# Recognition of a bacterial DUF3013 family protein by a nanobody

The target is a bacterial protein of the DUF3013 family: MKKATMLTYLEEQLEKHLGDYEVGLDWDRKNHTIEVIVRLYAENNEQVAIDDVDGTLSEEEFIEFEDGLLFYNPQKSVVDDEEYLVTIPYEGKKGLRKAVLDGFIHYLKVVLDEGQSDLLDFLSDETAEVFELHWEPADFEAMIKKVAETEKEQWIAYPSY

The starting binder is a nanobody (VHH): QVQLQESGGGLVQAGGSLRLSCAASGRTRILYIIGWFRQAPGKEREFVTAIGLRDGSTNYADSVKGRFTISRDNAKNTAYLQMNSLKPEDTAVYYCAGSVLYGVYAESRYMYWGQGTQVTVSS

A model of the two together, with the target as the first chain:
Amino acid sequence: MKKATMLTYLEEQLEKHLGDYEVGLDWDRKNHTIEVIVRLYAENNEQVAIDDVDGTLSEEEFIEFEDGLLFYNPQKSVVDDEEYLVTIPYEGKKGLRKAVLDGFIHYLKVVLDEGQSDLLDFLSDETAEVFELHWEPADFEAMIKKVAETEKEQWIAYPSY
Amino acid sequence: QVQLQESGGGLVQAGGSLRLSCAASGRTRILYIIGWFRQAPGKEREFVTAIGLRDGSTNYADSVKGRFTISRDNAKNTAYLQMNSLKPEDTAVYYCAGSVLYGVYAESRYMYWGQGTQVTVSS
């Protein structure tokens, strides 16, 4: 029986539950981090063109946004928290409880669904000043608790170096 | 959030050069386009140039093409605008602007703005 790692488990669950979104993983073995990279796209139905001598420069037909969410080792990783939507510590080789990862996946879907709607609102509303994803720690924690009610306690290990 | 701060403005004679800097701080990871806009007295703010942080692409308004160059030093989270062969019509407040969205150029798509730096070109 193959044992899942945080990397393989996240890869499987992201594809299964967030397959409508472009989501990637980046494992930094030297810094002991796993980054979840999310991308949102929207059609640019009201394209703006900027003319120049060499031709018309127009906005792309699709607008892209990208953000990152980081799993890190508090004992080994160097992390600038400001660079990420959220940073989530794991417990060395032991990794994380499965409920935490499942709560992460399900809450991330909420975040991305809301973010997609917010992106469309930003593009269509001339008074909107800022677009960004929103991560609420209390909502994340609530999702973990909800998932844990129906799961046996289980740990998913950090991948081998 | 992202904060942007311009520097390097001033008074210069026509034909001269200036280099503007735009220092980014905060959540700079999400910033995918840095651009420069300018506003002359009594006129609407207009696009000058932009650089895509992913692909390195640059775009220039016709009025500055060949005279201005945008660049970035990723290690310093700073973008630069080199302005050469300056003309009196280049006189304006120059704003650094940033967007978390890739593929955009319209002013309304930029969500982070510096306070502006004055450039005055005398004849």

Numbering runs sequentially along each chain, not by an antibody scheme. All structures and binding effects here come from computation rather than measurement.

The site is largely acidic. A target strand running from F62 to G68 alternates glutamates with the hydrophobic I63 and F65, which form a patch with the helical L119 and F122. The binder's CDR3 covers this patch and reaches the target loop around L57 and E59, while CDR1 faces the target's E35, E66, D67, E82 and E83. Each trial modifies the baseline, the best design so far.

## Where CDR1 and CDR3 meet the acidic strand

Trial 1 makes four substitutions: I to R at position 30, Y to F at 32, Y to D at 102 and S to P at 108. For predicted binding, the set is harmful. The binder's D102 keeps the backbone hydrogen bond to target E64, but replaces a ring that lay against that glutamate with a like charge. Binder F32 still touches target E66 but no longer hydrogen-bonds to its backbone, R30 leans on target D67, and P108 only grazes the surface. Charge repulsion is a plausible cause, though no substitution is isolated.

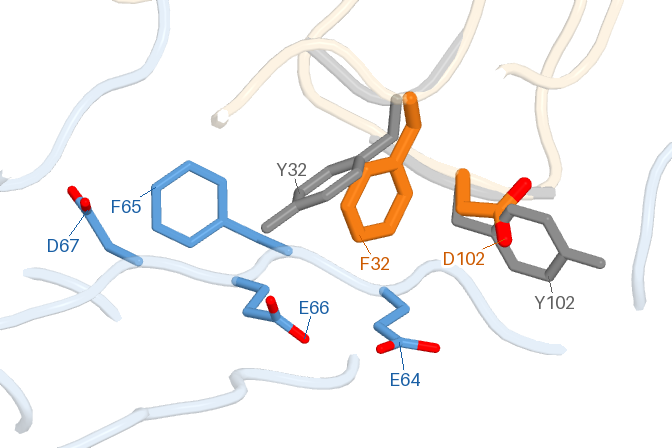
Y to F at position 32 and Y to D at 102 beside target E64 to D67, with old side chains gray, new ones orange and target residues blue. Throughout, dashed lines are the polar contacts of just the one model drawn; a bond that most other predictions lack is treated as absent in the text.

In trial 2, once R to H at position 29 is introduced, the binder is predicted to be much weaker. Its R29 forms salt bridges with target E35 and E66 and rests against E83. With histidine, no dependable binding arrangement emerges. Shorter and mostly uncharged, histidine probably cannot span and neutralize the two carboxylates.

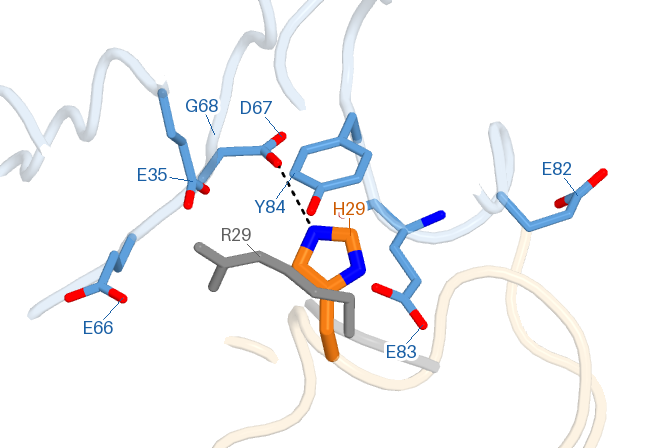
R to H at position 29, with target E35, E66, E82 and E83.

With L to P at position 101 and A to S at 106, the binder of trial 3 likely ranks far below the baseline. Its placement becomes uncertain. In the baseline, L101 nestles among target I63, F65, L119 and F122, while A106 touches V48 and bonds to E59 through its backbone. Proline offers less hydrophobic reach and constrains the loop, making it the likelier culprit, although serine may contribute.

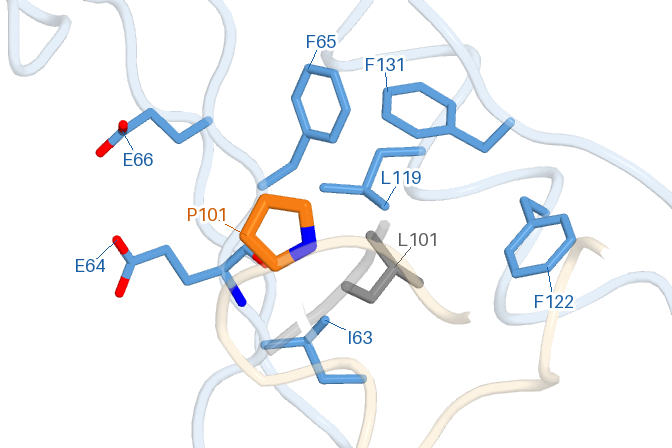
L to P at position 101, overlaid on the earlier design's pose, near target I63, F65, L119 and F122.

If you change R to E at position 29 and R to G at 109, as in trial 4, computed binding goes down sharply. No reliable complex is modelled. The first substitution points a carboxylate at target E35 and E66. The second removes a salt bridge to target E59 and hydrogen bonds to N44 and the L123 backbone. Either could be costly on so acidic a surface.

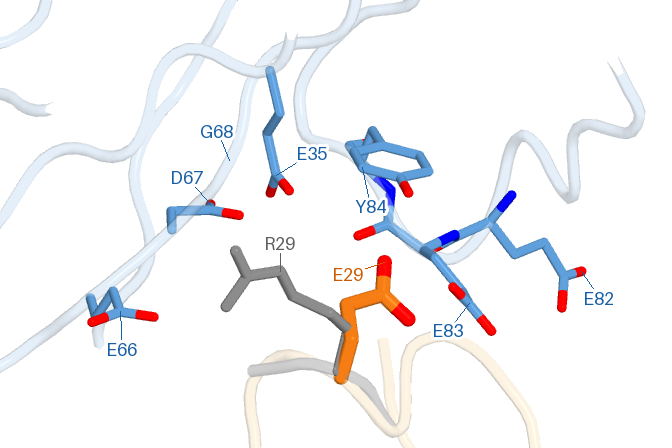
R to E at position 29, superimposed on the earlier design's pose, near target E35, E66 and E83.

## The hydrophobic patch and its margins

Trial 5 substitutes V to Y at position 100, which is very harmful to predicted binding. The binder's valine sits against target F65, whereas the tyrosine variant cannot be placed with confidence. The space probably suits a compact side chain and cannot take a large ring.

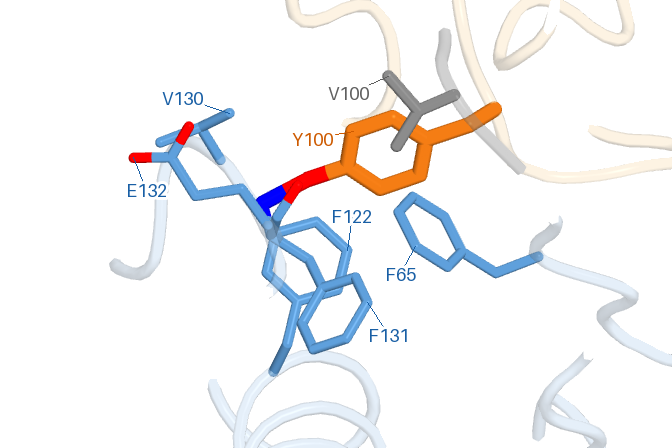
V to Y at position 100, with target F65, F122 and F131.

Once trial 6 introduces Y to N at position 112, the binder is expected to be neither tighter nor weaker. Its tyrosine only brushes target V130 and E132, and asparagine makes no lasting contact, so little seems to be at stake here. A new hydrogen bond from binder Y32 to target E64 brings no net advantage, and the baseline stays.

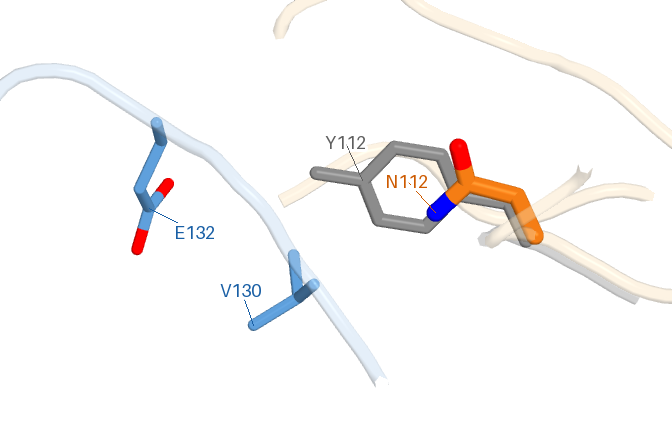
Y to N at position 112, beside target V130 and E132.

Trial 7 combines I to L at position 30, Y to D at 32, L to Y at 101 and R to Q at 109. This binder likely ranks far below the baseline, and its position on the target is unresolved. Binder D32 would bring negative charge toward target E66, Y101 could crowd the patch that leucine fills, and Q109 cannot form a salt bridge with target E59. The mild change at position 30 cannot be judged in such company.

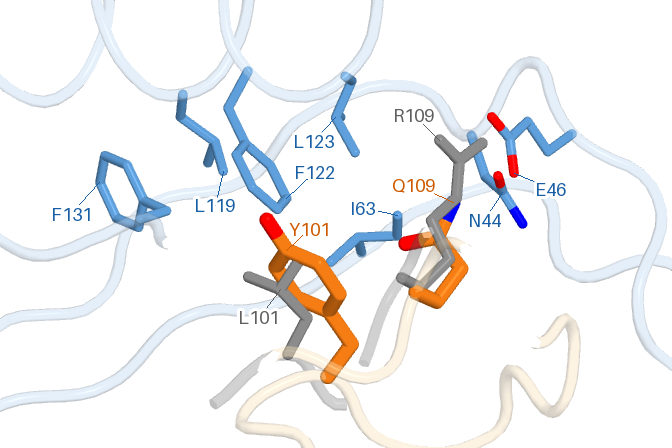
L to Y at position 101 and R to Q at 109, with target N44, I63, L119, F122 and L123.

If you make the substitutions of trial 8, G to E at position 26, I to N at 30, L to Q at 101 and G to A at 103, predicted binding falls steeply. Again there is no trustworthy model of the contacts. Binder Q101 would put a polar amide in the hydrophobic patch, and E26 an acid near target E82. N30 gives up hydrophobic bulk, while A103 could strain the backbone where glycine bonds to target E60. Their effects cannot be separated.

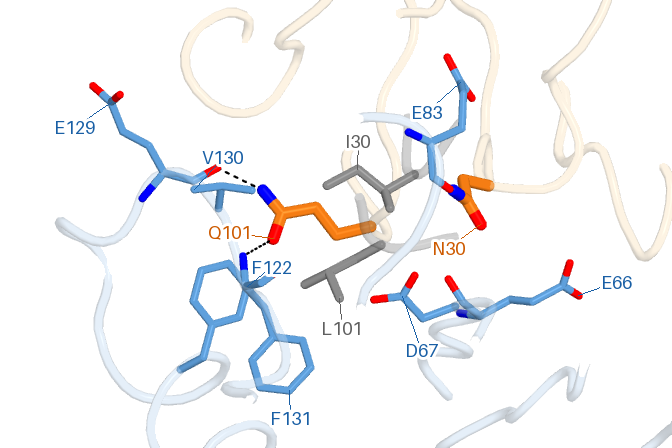
L to Q at position 101 and I to N at 30, with target E66, D67, F122 and F131.

Trial 9 changes only I to G at position 30, and the effect on computed binding is harmful. Both residues make only glancing contact with target E66, so direct contacts explain little. Elsewhere, binder Y32 gains contact with target F65, but R27 loses Y84, and F47 and Y105 lose I50. A hydrophobic side chain at position 30 may help hold CDR1 in shape.

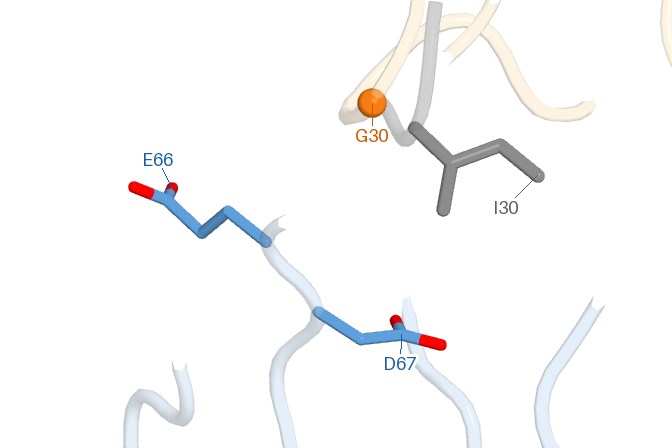
I to G at position 30, next to target E66 and D67.

## The target loop around E59 and its neighbors

Once trial 10 introduces V to Y at position 100 and Y to F at 105, the binder is predicted to be far weaker. No convincing complex results. Binder Y105 lies along target I50, L57, S58 and E59, and phenylalanine removes only its hydroxyl. Since Y100 alone produces a similar loss, this trial says little about F105.

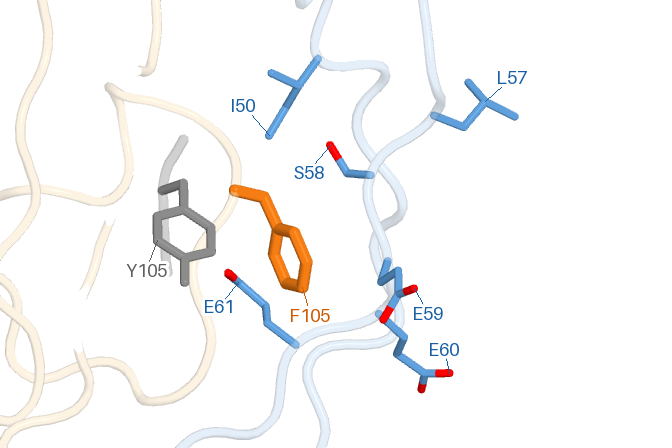
Y to F at position 105, alongside target I50, L57, S58 and E59.

With V to T at position 104, the binder of trial 11 likely ranks above the baseline. Threonine has nearly the shape of valine and keeps the contact with target I63, while adding a hydrogen bond to E59. This dual character appears to suit the boundary between hydrophobic and acidic surfaces. Other contacts shift: binder G103 bonds to target N44, R109 pairs with E46, and Y32 trades its bond to the E66 backbone for one to E64, while binder N59 and Y105 each lose a packing contact. T104 enters the baseline.

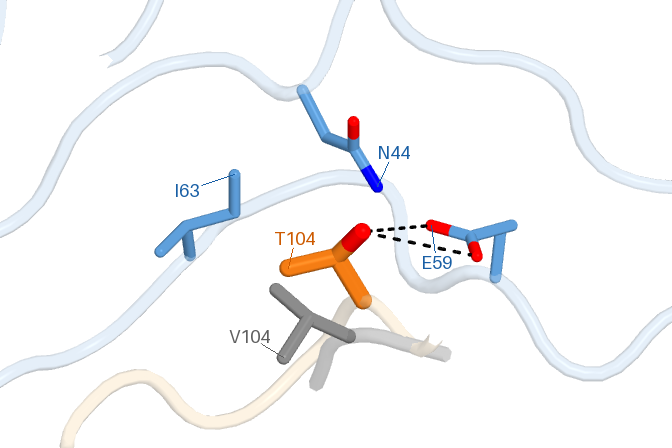
V to T at position 104, with target N44, E59 and I63.

If you next change I to L at position 30, Y to F at 32, R to K at 109 and M to Q at 111, as in trial 12, predicted binding goes up. Binder L30 now settles against target F65 and D67, and F32 also reaches F65 while giving up the hydrogen bond to E64. K109 loses the salt bridge to target E46 but bonds to the backbones of both F122 and L123. Q111 keeps methionine's contacts with target V130 and F131 and adds a bond to the F131 backbone.

Fuller cover of target F65 and better pairing with exposed backbone could both help, but the credit belongs to the group. Indeed, L30 and F32 each appear in an earlier losing combination. All four substitutions are carried forward.

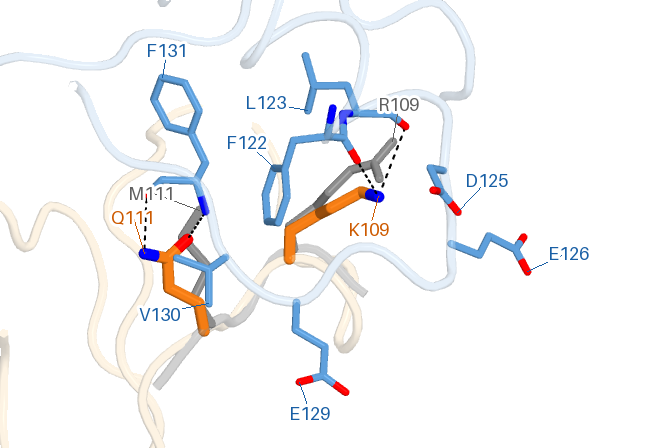
R to K at position 109 and M to Q at 111, with target F122, L123, V130 and F131.

Trial 13 pairs S to A at position 57 with Y to M at 105. For modelled binding, the pair is beneficial. The binder's CDR2 serine has no steady contact, whereas alanine fits against target G55, T56 and L57. Next to it, binder T58 gains backbone hydrogen bonds to target G55 and L57, and binder I33 also meets L57. M105 preserves tyrosine's contacts with target L57, S58 and E59. The slimmer methionine may let this loop approach CDR2, although neither substitution is tested alone. Despite two lost contacts at binder Y102 and K109, both substitutions join the baseline.

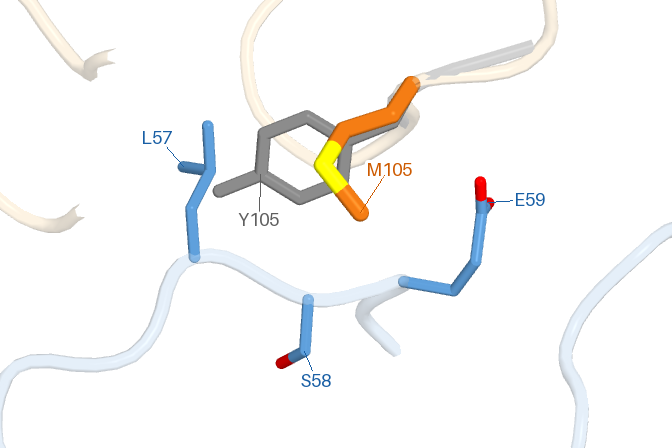
Y to M at position 105, beside target L57, S58 and E59.

## The contacts around F65 and E66

Once trial 14 introduces V to I at position 100 and T to V at 104, the binder is expected to be much weaker. Its fit becomes indeterminate. Restoring valine removes the hydroxyl that bonds to target E59, but the starting design docks with V104. Suspicion therefore also falls on I100, whose extra carbon may crowd target F65, as tyrosine presumably does.

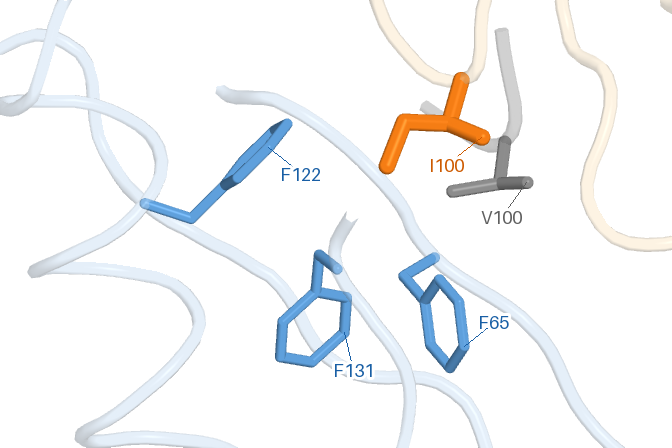
V to I at position 100, with target F65, F122 and F131.

With R to K at position 27 and R to Q at 29, the binder of trial 15 likely ranks far below the baseline. No well-defined complex is obtained. Binder R27 forms a salt bridge with target D67 and bonds to the E82 backbone, and lysine keeps the charge with fewer hydrogen-bonding options. Glutamine forfeits both salt bridges of R29, which could suffice given the histidine result.

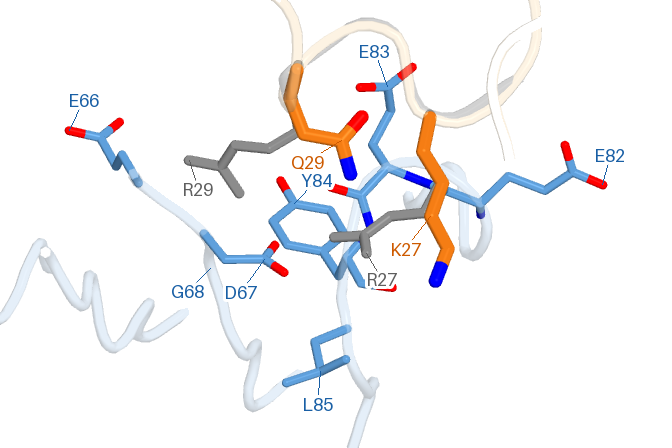
R to K at position 27 and R to Q at 29, laid over the earlier design's pose, near target E66, D67, E82 and E83.

## The assembled interface

The best design is that of trial 13, carrying L30, F32, A57, T104, M105, K109 and Q111. It is predicted to bind far better than the start, with a confidently modelled interface.

Its sequence is: QVQLQESGGGLVQAGGSLRLSCAASGRTRLLFIIGWFRQAPGKEREFVTAIGLRDGATNYADSVKGRFTISRDNAKNTAYLQMNSLKPEDTAVYYCAGSVLYGTMAESKYQYWGQGTQVTVSS

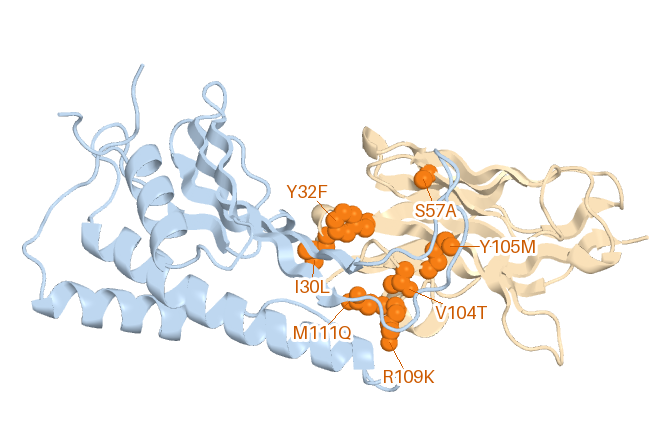
The final complex, with the target pale blue, the binder pale orange and side chains that differ from the start as orange spheres.

## What the target wants

The predictions favor a compact hydrophobic center, with binder V100 on target F65 and L101 among I63, F65, L119 and F122. Around it they favor positive charge, most clearly binder R29 between target E35 and E66, accompanied by R27 at D67. A small hydroxyl-bearing residue at binder position 104 serves both target I63 and E59.

With support only from combined substitutions, they also favor hydrophobic residues at binder positions 30 and 32, hydrogen-bond donors at 109 and 111, and alanine at 57 with methionine at 105 around target L57. Position 112 appears permissive.

They disfavor replacing R29, enlarging V100 or reducing position 30 to glycine. Less directly, they argue against proline, polar or aromatic residues at 101, and against added carboxylates facing the target's own.